# Shaping a minibinder for guanine deaminase

The target is guanine deaminase, or one domain of it: MMYMDIAADEAYKGIRNGEGGPFGAVIVRDGEMIGKGHNRVLADHDPTMHGEVAAIRDACKNIGSHDLSGCTLYTTAYPCPMCLSAAMWANISRIVYGCTAHDTAEIGFRDEDFYTALKNGMEIIPLECEQREDCLKVFEEYCKLKGKRY

The starting binder is a helical miniprotein: RSRLERELRAALFDYLDVLDRLLAQGRITHEERVRLMNQGIAAHEEHVRLGRSAASLRAVYRRFVAPYQ

A model of the two together, with the target as the first chain:
Amino acid sequence: MMYMDIAADEAYKGIRNGEGGPFGAVIVRDGEMIGKGHNRVLADHDPTMHGEVAAIRDACKNIGSHDLSGCTLYTTAYPCPMCLSAAMWANISRIVYGCTAHDTAEIGFRDEDFYTALKNGMEIIPLECEQREDCLKVFEEYCKLKGKRY
Amino acid sequence: RSRLERELRAALFDYLDVLDRLLAQGRITHEERVRLMNQGIAAHEEHVRLGRSAASLRAVYRRFVAPYQ
């Protein structure tokens, strides 16, 4: 099975070109690869462009949908909380990872720290509520428009 | 066997790079890229199974992309 090899090749391509950290991923549906990508955080000046996010965006563009139901994500390292959440939003059915979160921590990336912080509560960044009633009006309009849920 | 497998993987990876460039140049659509990627993976798997050379696989890949160059 080649999919993790392709994900690793994405990661190598990324780091050899100075584009970001050593992370690559592919998306597979029904035995077919429909997307691939690697970390482009440095190249794109985009802290969200992890390998998994890049692969999800590529797959969604290729199939013309936000919905990756039935897909498997192959990723070279255990996804950070952001990437895990991105996979959840895409309805990805299964994740296969290579390196563990601890392996990633050993080379200096903060994935484990983010998991620890989330498990201990959401007090990393101050959260303040403001103008709740005004913002609820936007939700009311979406509901009146019969907006889709995803 | 390990050398052949590495050479066949390298051929596939080079081919996927070509497809990425063709997409960026507008020479293939997103749908065509998905089809061609999977066609290339299938050709690679066949070459591994049958013990065919990397040179043979690269020739197959050149034929796959010729219509779009």
């Amino acid at each position: 099975m080649m999919y993790m090899d392709i994900a690793a090749d994405e990661a190598y391509k990324g780091i050899r070109n100075g584009e970001g950290g050593p992370f690559g991923a592919v998306i597979v549906r029904d035995g077919e690869m429909i997307g691939k990508g690697h970390n482009r955080v440095l190249a794109d000046h985009d802290p969200t462009m992890h390998g998994e996010v890049a692969a999800i965006r590529d797959a969604c563009k290729n199939i013309g949908s936000h919905d990756l139901s039935g897909c498997t994500l192959y990723t070279t390292a255990y996804p950070c909380p952001m990437c895990l959440s991105a996979a959840m939003w895409a309805n990805i059915s299964r994740i296969v990872y290579g390196c563990t979160a601890h392996d990633t921590a050993e080379i200096g990336f903060r994935d484990e720290d983010f998991y620890t912080a989330l498990k201990n509560g959401m007090e990393i960044i101050p959260l303040e509520c403001e103008q709740r009633e005004d913002c609820l009006k936007v939700f009311e309009e979406y509901c009146k428009l019969k907006g889709k849920r995803y | 066997r390990s050398r052949l497998e590495r050479e066949l993987r390298a051929a596939l990876f080079d081919y996927l790079d070509v497809l990425d460039r063709l997409l960026a140049q507008g020479r293939i659509t997103h749908e065509e890229r998905v089809r061609l990627m999977n066609q290339g993976i299938a050709a690679h798997e066949e070459h591994v199974r049958l013990g065919r050379s990397a040179a043979s696989l690269r020739a197959v890949y050149r034929r796959f992309v010729a219509p779009y160059q």

The site combines the target's N-terminus and first helix (Met1 to Lys13), a strand (Glu32 to Lys36) and a helix bearing Asp58, Lys61 and Asn62. The binder meets it with helices 1 and 2.

All structures and binding outcomes here are computed, and none has been measured. Each variant is built on the best design so far, the incumbent, and its mutations carry forward only if it takes over. Mutations always refer to the binder.

## Side chains of helices 1 and 2

Q: Phe13 lies against the target's Asp5, Ile6 and Asp9. What would you expect Phe13Leu to do to binding?

A: Weaken it greatly, the prediction says. Leucine keeps only the Asp9 contact, so the broad ring is probably needed to cover this stretch of helix.

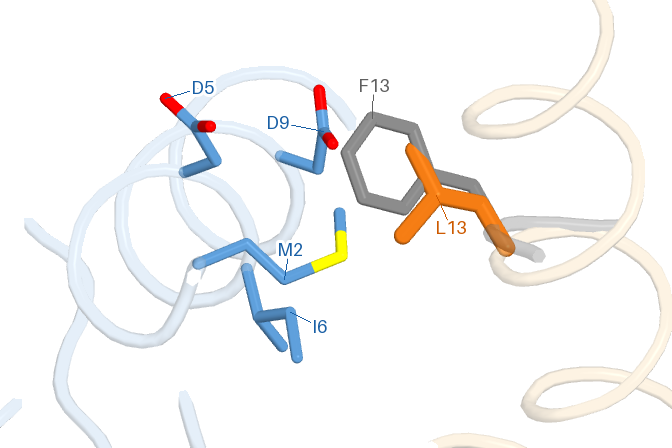
Phe13Leu beside target Met2, Asp5, Ile6 and Asp9, with the old side chain gray, the new one orange and target residues blue. Dashes in these pictures mark polar contacts in a single prediction; only those that persist from model to model count as bonds in the text.

Q: Asp20 forms salt bridges with target Lys13 and Lys36, close to the like charge of Glu10. With Asp20Lys, is binding predicted to drop?

A: Yes, steeply, and the binder can no longer be placed reliably. Reversing the charge likely turns attraction to both lysines into repulsion.

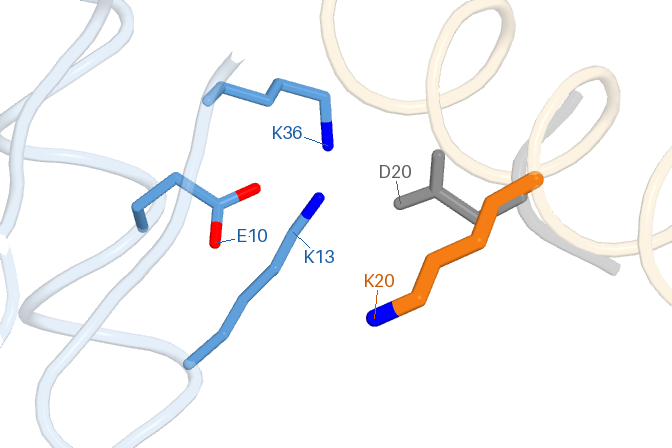
Asp20Lys with target Glu10, Lys13 and Lys36.

Q: Arg33 pairs with target Asp58, near the positive Lys36. Is Arg33Lys a neutral change?

A: Yes, it is predicted to be neutral. Lysine keeps the salt bridge, suggesting that either positive side chain serves.

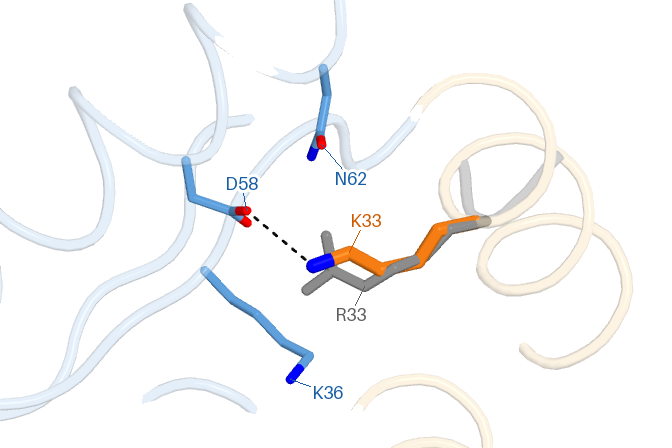
Arg33Lys with target Lys36, Asp58 and Asn62.

Q: Ile41 rests on target Ile6 and Met33. What does Ile41Gln do to the interaction?

A: It loosens it sharply in the model. Glutamine only grazes target Tyr3 and Met33, and its polar amide is probably a poor match for this greasy patch.

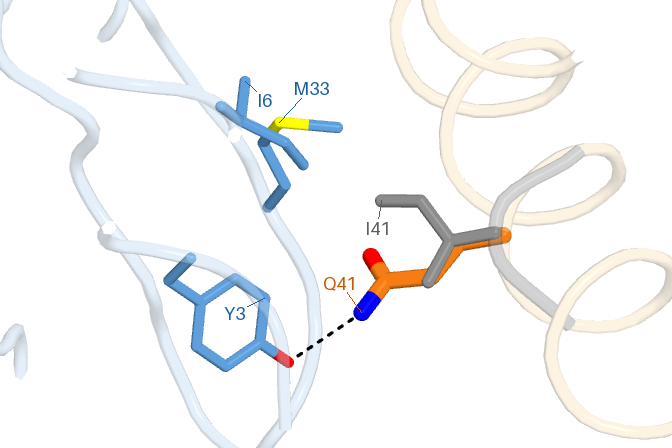
Ile41Gln with target Tyr3, Ile6 and Met33.

Q: Arg9 touches target Met2 and pairs with Asp5, Glu31 brushes Asn62, and Asn38 meets Glu32 while hydrogen-bonding to the Met33 backbone. Would Arg9Phe/Glu31Gln/Asn38Tyr lose grip?

A: Yes, its predicted grip is far looser, with no dependable binding position. Losing the backbone hydrogen bond may matter, but the mutations cannot be judged separately.

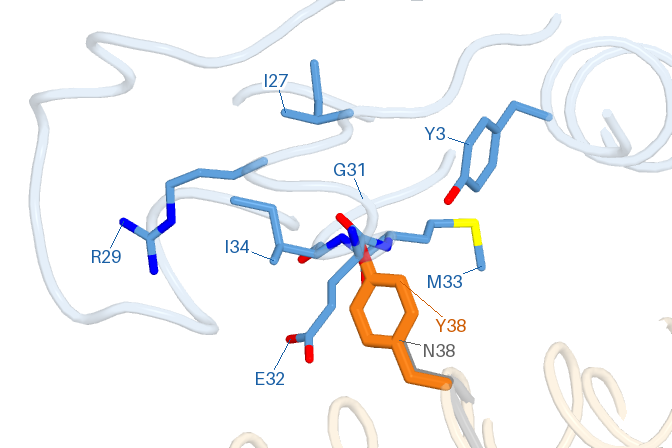
Asn38Tyr, overlaid on the incumbent's pose, with the target's Tyr3 and Gly31 to Ile34.

Q: Arg9 and Phe13 cover the target's first helix, and Asn38 holds its strand. Does Arg9Val/Phe13Asn/Asn38Ser make the binder less effective?

A: Yes, much less by prediction, and its placement becomes uncertain. Given the leucine result, removing the Phe13 ring could be enough, though the other mutations may contribute.

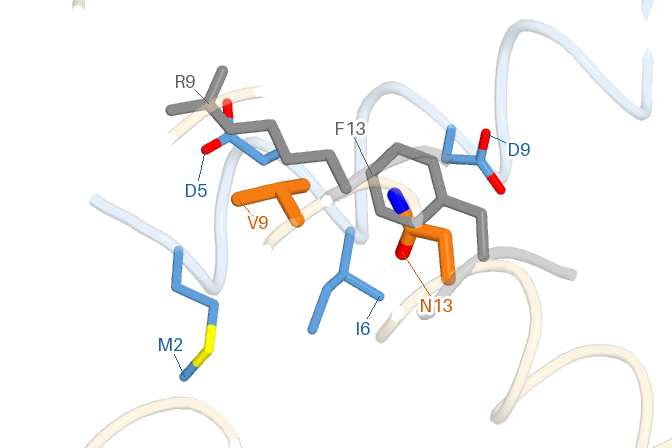
Phe13Asn and Arg9Val with target Met2, Asp5, Ile6 and Asp9.

## Helix 2 along the strand

Q: Met37 lies over target Met33 and Lys36. How would you expect Met37Trp to affect binding?

A: It is predicted to strengthen it, and this variant becomes the incumbent. Tryptophan spans target Met33, Ile34, Gly35 and Lys36. Glycine has no side chain, which probably lets the flat ring settle close to the strand.

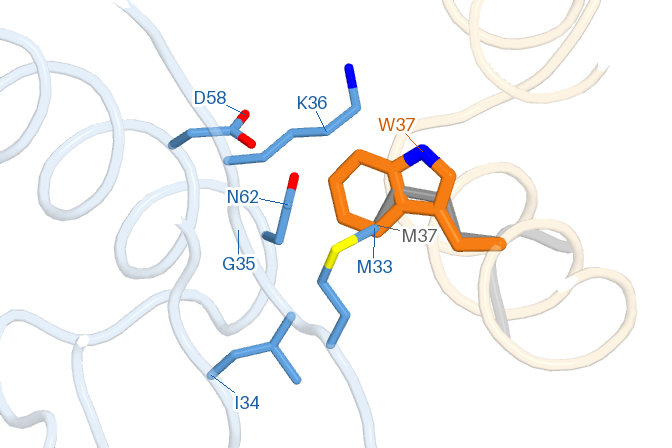
Met37Trp with target Met33 to Lys36, Asp58 and Asn62.

Q: Glu31 has no lasting target contact in this incumbent. Suppose Glu31Ala is introduced: is binding predicted to fall?

A: No, it is predicted to stay level. Alanine makes no contact either, so little seems to depend on this side chain.

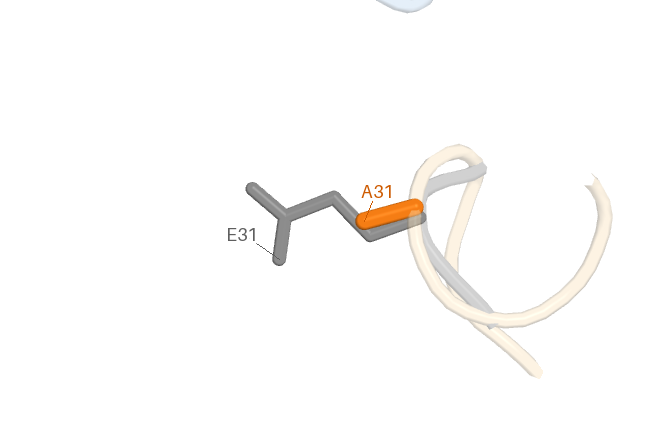
Glu31Ala, with no target residue near enough to draw.

## Around the target's first helix

Q: Arg9 now only skims target Asp5, while Ala10 and Leu19 make no regular contact. Is Arg9Leu/Ala10Arg/Leu19Val neutral for binding?

A: No, it is predicted to be beneficial, and all three mutations join the incumbent. Leu9 sits against target Asp5, Arg10 pairs with target Asp9 despite the nearby Arg16, and Val19 stays off the interface.

The binder's Leu12, Leu16 and Arg33 also gain contacts with target Ile6, Met33 and Asn62 respectively, while its Asp20 loses the Lys13 bridge. The benefit may come from a small reseating, and no single mutation can claim it.

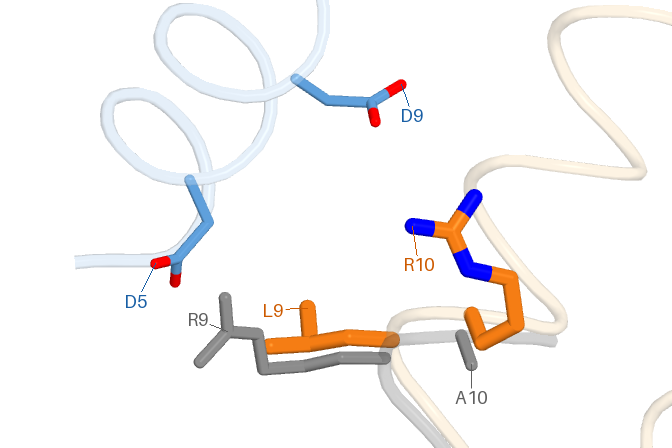
Arg9Leu and Ala10Arg with target Asp5 and Asp9.

Q: Asp17 bridges to target Lys13, near the negative Asp9. What does Asp17Phe do to the interaction?

A: The modelled interaction loosens drastically, leaving no trustworthy arrangement. A ring cannot replace the salt bridge, which is probably the binder's remaining hold on Lys13.

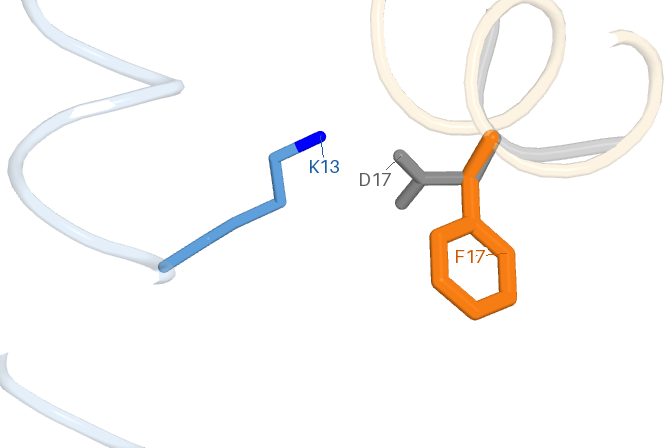
Asp17Phe, overlaid on the incumbent's pose, with target Lys13.

Q: Ile41 now touches target Met2, Ile6 and Met33. Would the Ile41Leu variant lose grip?

A: No, its predicted grip is about the same. Leucine keeps those contacts and adds target Tyr3, while the binder's Arg10 bridge lapses. Alongside the glutamine result, this suggests that hydrophobicity matters more than branching.

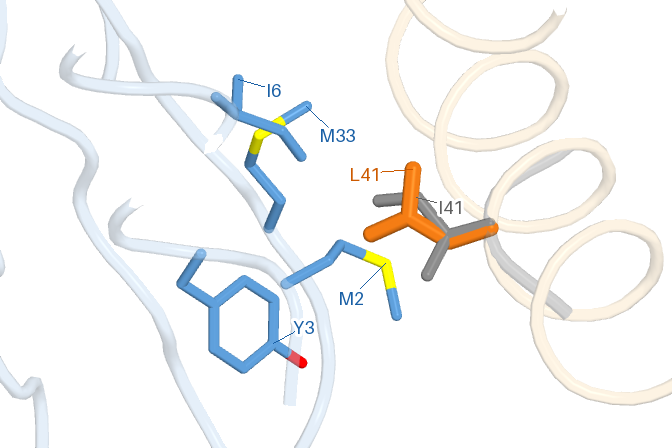
Ile41Leu with target Met2, Tyr3, Ile6 and Met33.

Q: Arg10 pairs with target Asp9, Asp20 with Lys36, and Arg33 with Asp58, besides hydrogen-bonding to Asn62. Does Arg10Phe/Asp20Asn/Arg33Glu make the binder less effective?

A: Yes, far less in the prediction, which finds no convincing fit. Each mutation removes a charge pairing, and Glu33 would face the negative Asp58. Their individual shares are unknown.

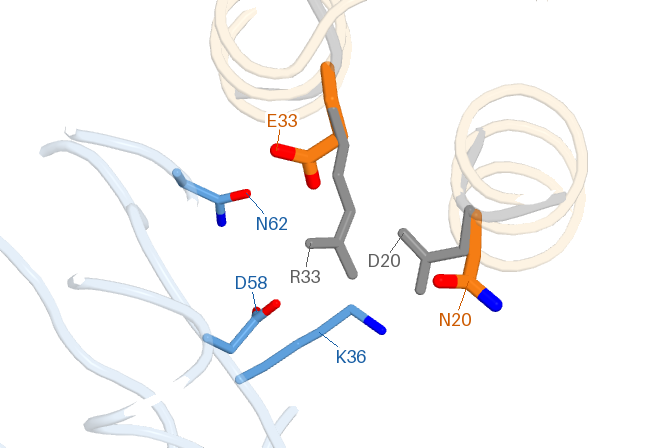
Arg33Glu and Asp20Asn, overlaid on the incumbent's pose, with target Lys36, Asp58 and Asn62.

## Near the target's N-terminus

Q: Leu9 leans on target Asp5. What would you expect from Leu9Asp?

A: Little change in predicted binding. The new aspartate sits near the like-charged Asp5, and target Met2 trades the binder's Ile41 and Glu45 for Phe13. The contacts don't explain why the repulsion is tolerated.

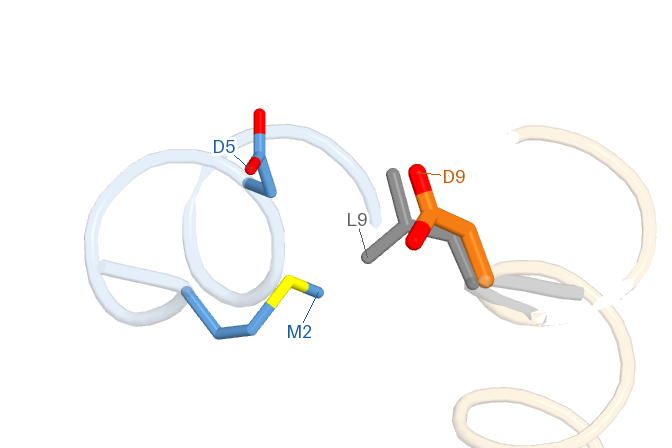
Leu9Asp with target Met2 and Asp5.

Q: His44 touches target Met2. Assuming His44Ala is made, is binding predicted to drop?

A: No, it is predicted to rise, giving a new incumbent. Alanine still meets Met2, as Leu9 now does, and the binder's Arg1 hydrogen-bonds to the target's Met1 backbone. Arg10 loses its bridge and Ile41 its Met2 contact. A smaller side chain may give the target's N-terminus room to settle.

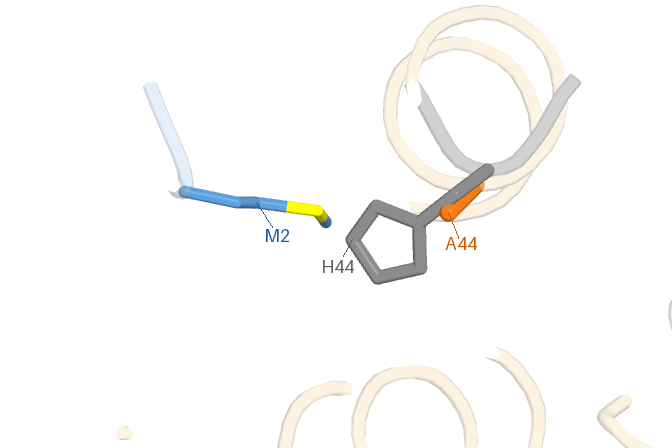
His44Ala with target Met2.

Q: Ala44 contacts target Met2 in turn. Is Ala44Gly neutral?

A: Yes, roughly neutral as computed, so alanine stays. Glycine hardly reaches Met2, and the binder's Arg10 bridge returns. The earlier gain probably owes more to removing bulk than to alanine's own contact.

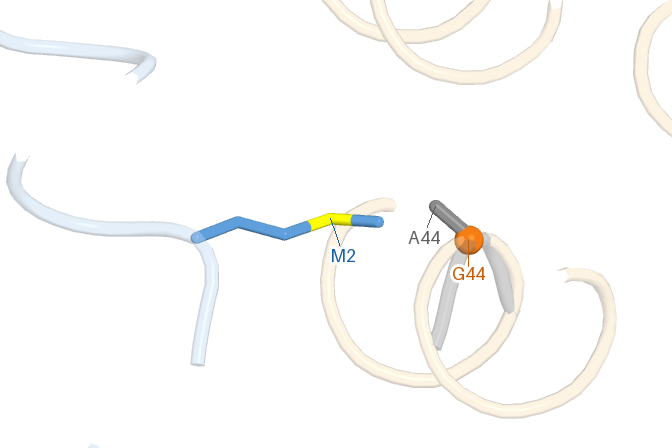
Ala44Gly with target Met2.

Q: Arg1 engages the target's Met1 backbone and Asp5, Asp17 pairs with Lys13, and Asn38 bonds to the Met33 backbone. What does Arg1His/Asp17Glu/Asn38Met do to the interaction?

A: It is predicted to loosen it severely. His1 hydrogen-bonds to target Asp5 but loses Met1, and Glu17 finds no stable partner despite keeping the charge. Met38 touches target Glu32 and Met33 without the hydrogen bond. Any of these losses could be responsible.

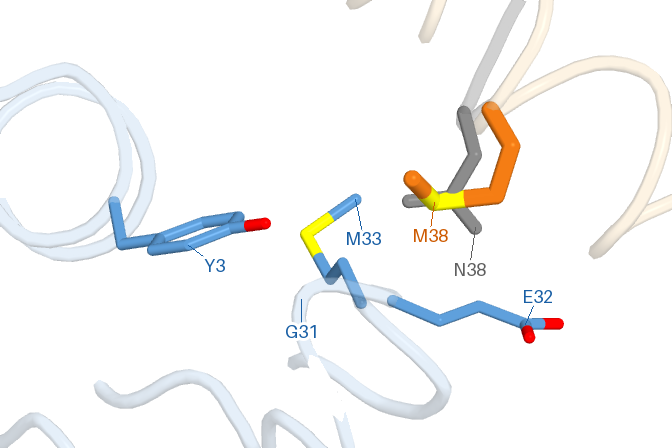
Asn38Met with target Tyr3, Gly31, Glu32 and Met33.

## Helix 3 and the strand's edge

Q: Arg58, on the binder's helix 3, has no persistent target contact. Would Arg58Tyr lose grip?

A: No, the modelled grip holds about steady. Tyrosine also stays clear of the target, which likely explains the indifference.

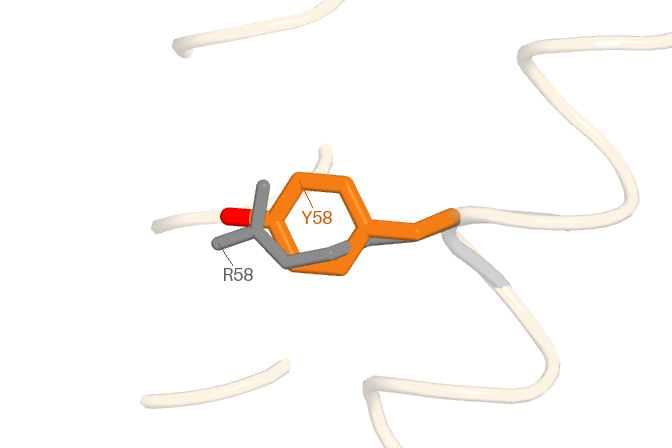
Arg58Tyr, with no target residue within drawing range.

Q: The binder's Val34 nestles against target Ile34 and Asn62. Does Val34Ile make it less effective?

A: No, it is predicted to be about equally effective. Both contacts persist, so an extra carbon seems to fit without adding much.

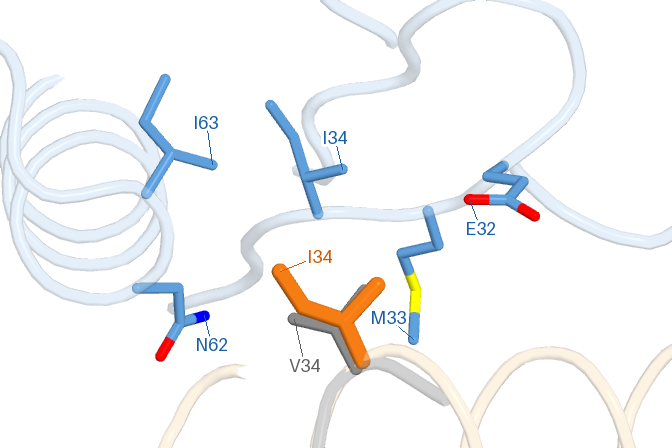
Val34Ile with target Glu32 to Ile34, Asn62 and Ile63.

Q: Leu9 touches target Met2 and Asp5, Val34 touches Ile34 and Asn62, and Glu45 touches Met2. What would you expect Leu9Arg/Val34Phe/Glu45Asn to do?

A: Weaken binding substantially, according to the model. Arg9 keeps both partners, but Phe34 loses target Ile34 and Asn45 only brushes Met1 and Met2. The binder's Arg1 and Arg33 also lose their hydrogen bonds. An oversized ring at 34 is a plausible cause, though it is not tested alone.

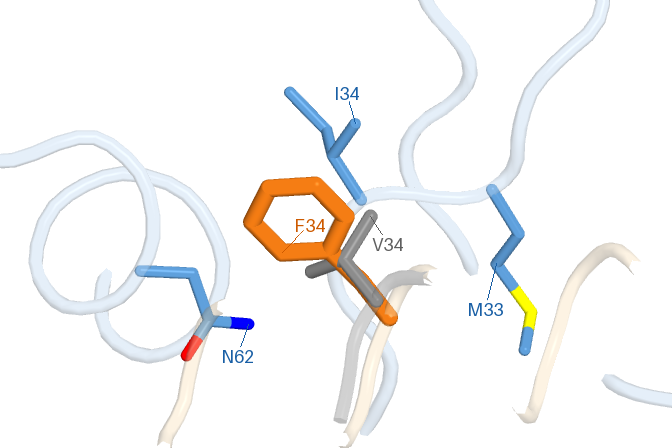
Val34Phe with target Met33, Ile34 and Asn62.

## What the target wants

The best design carries Arg9Leu/Ala10Arg/Leu19Val/Met37Trp/His44Ala. It has a confidently modelled interface and is predicted to bind far better than the start.

Its sequence is: RSRLERELLRALFDYLDVVDRLLAQGRITHEERVRLWNQGIAAAEEHVRLGRSAASLRAVYRRFVAPYQ

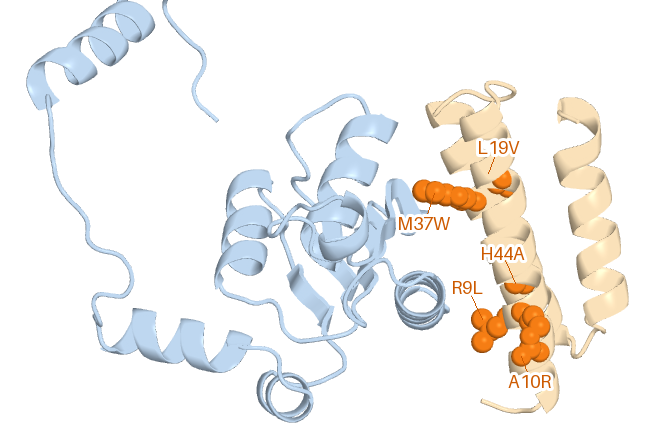
The final complex, with the target pale blue, the binder pale orange and side chains that differ from the start as orange spheres.

The predictions favor a hydrophobic center: the binder's Phe13 over target Ile6, Trp37 along the strand, and isoleucine or leucine at 41, flanked by Leu12 and Leu16. They favor valine or isoleucine at binder position 34, and a small residue at 44 beside target Met2.

Around that center they favor matched charges, with the binder's Asp17 facing Lys13, Asp20 facing Lys36, and arginine or lysine at 33 facing Asp58. Asn38's backbone hydrogen bond looks worth keeping, although it is only ever changed alongside other residues. Binder positions 9, 31 and 58 appear more forgiving.

The predictions argue against shrinking the ring at binder position 13, making 41 polar, or giving up the acids at 17 and 20. More tentatively, they also disfavor an acid at 33 or a bulky ring at 34.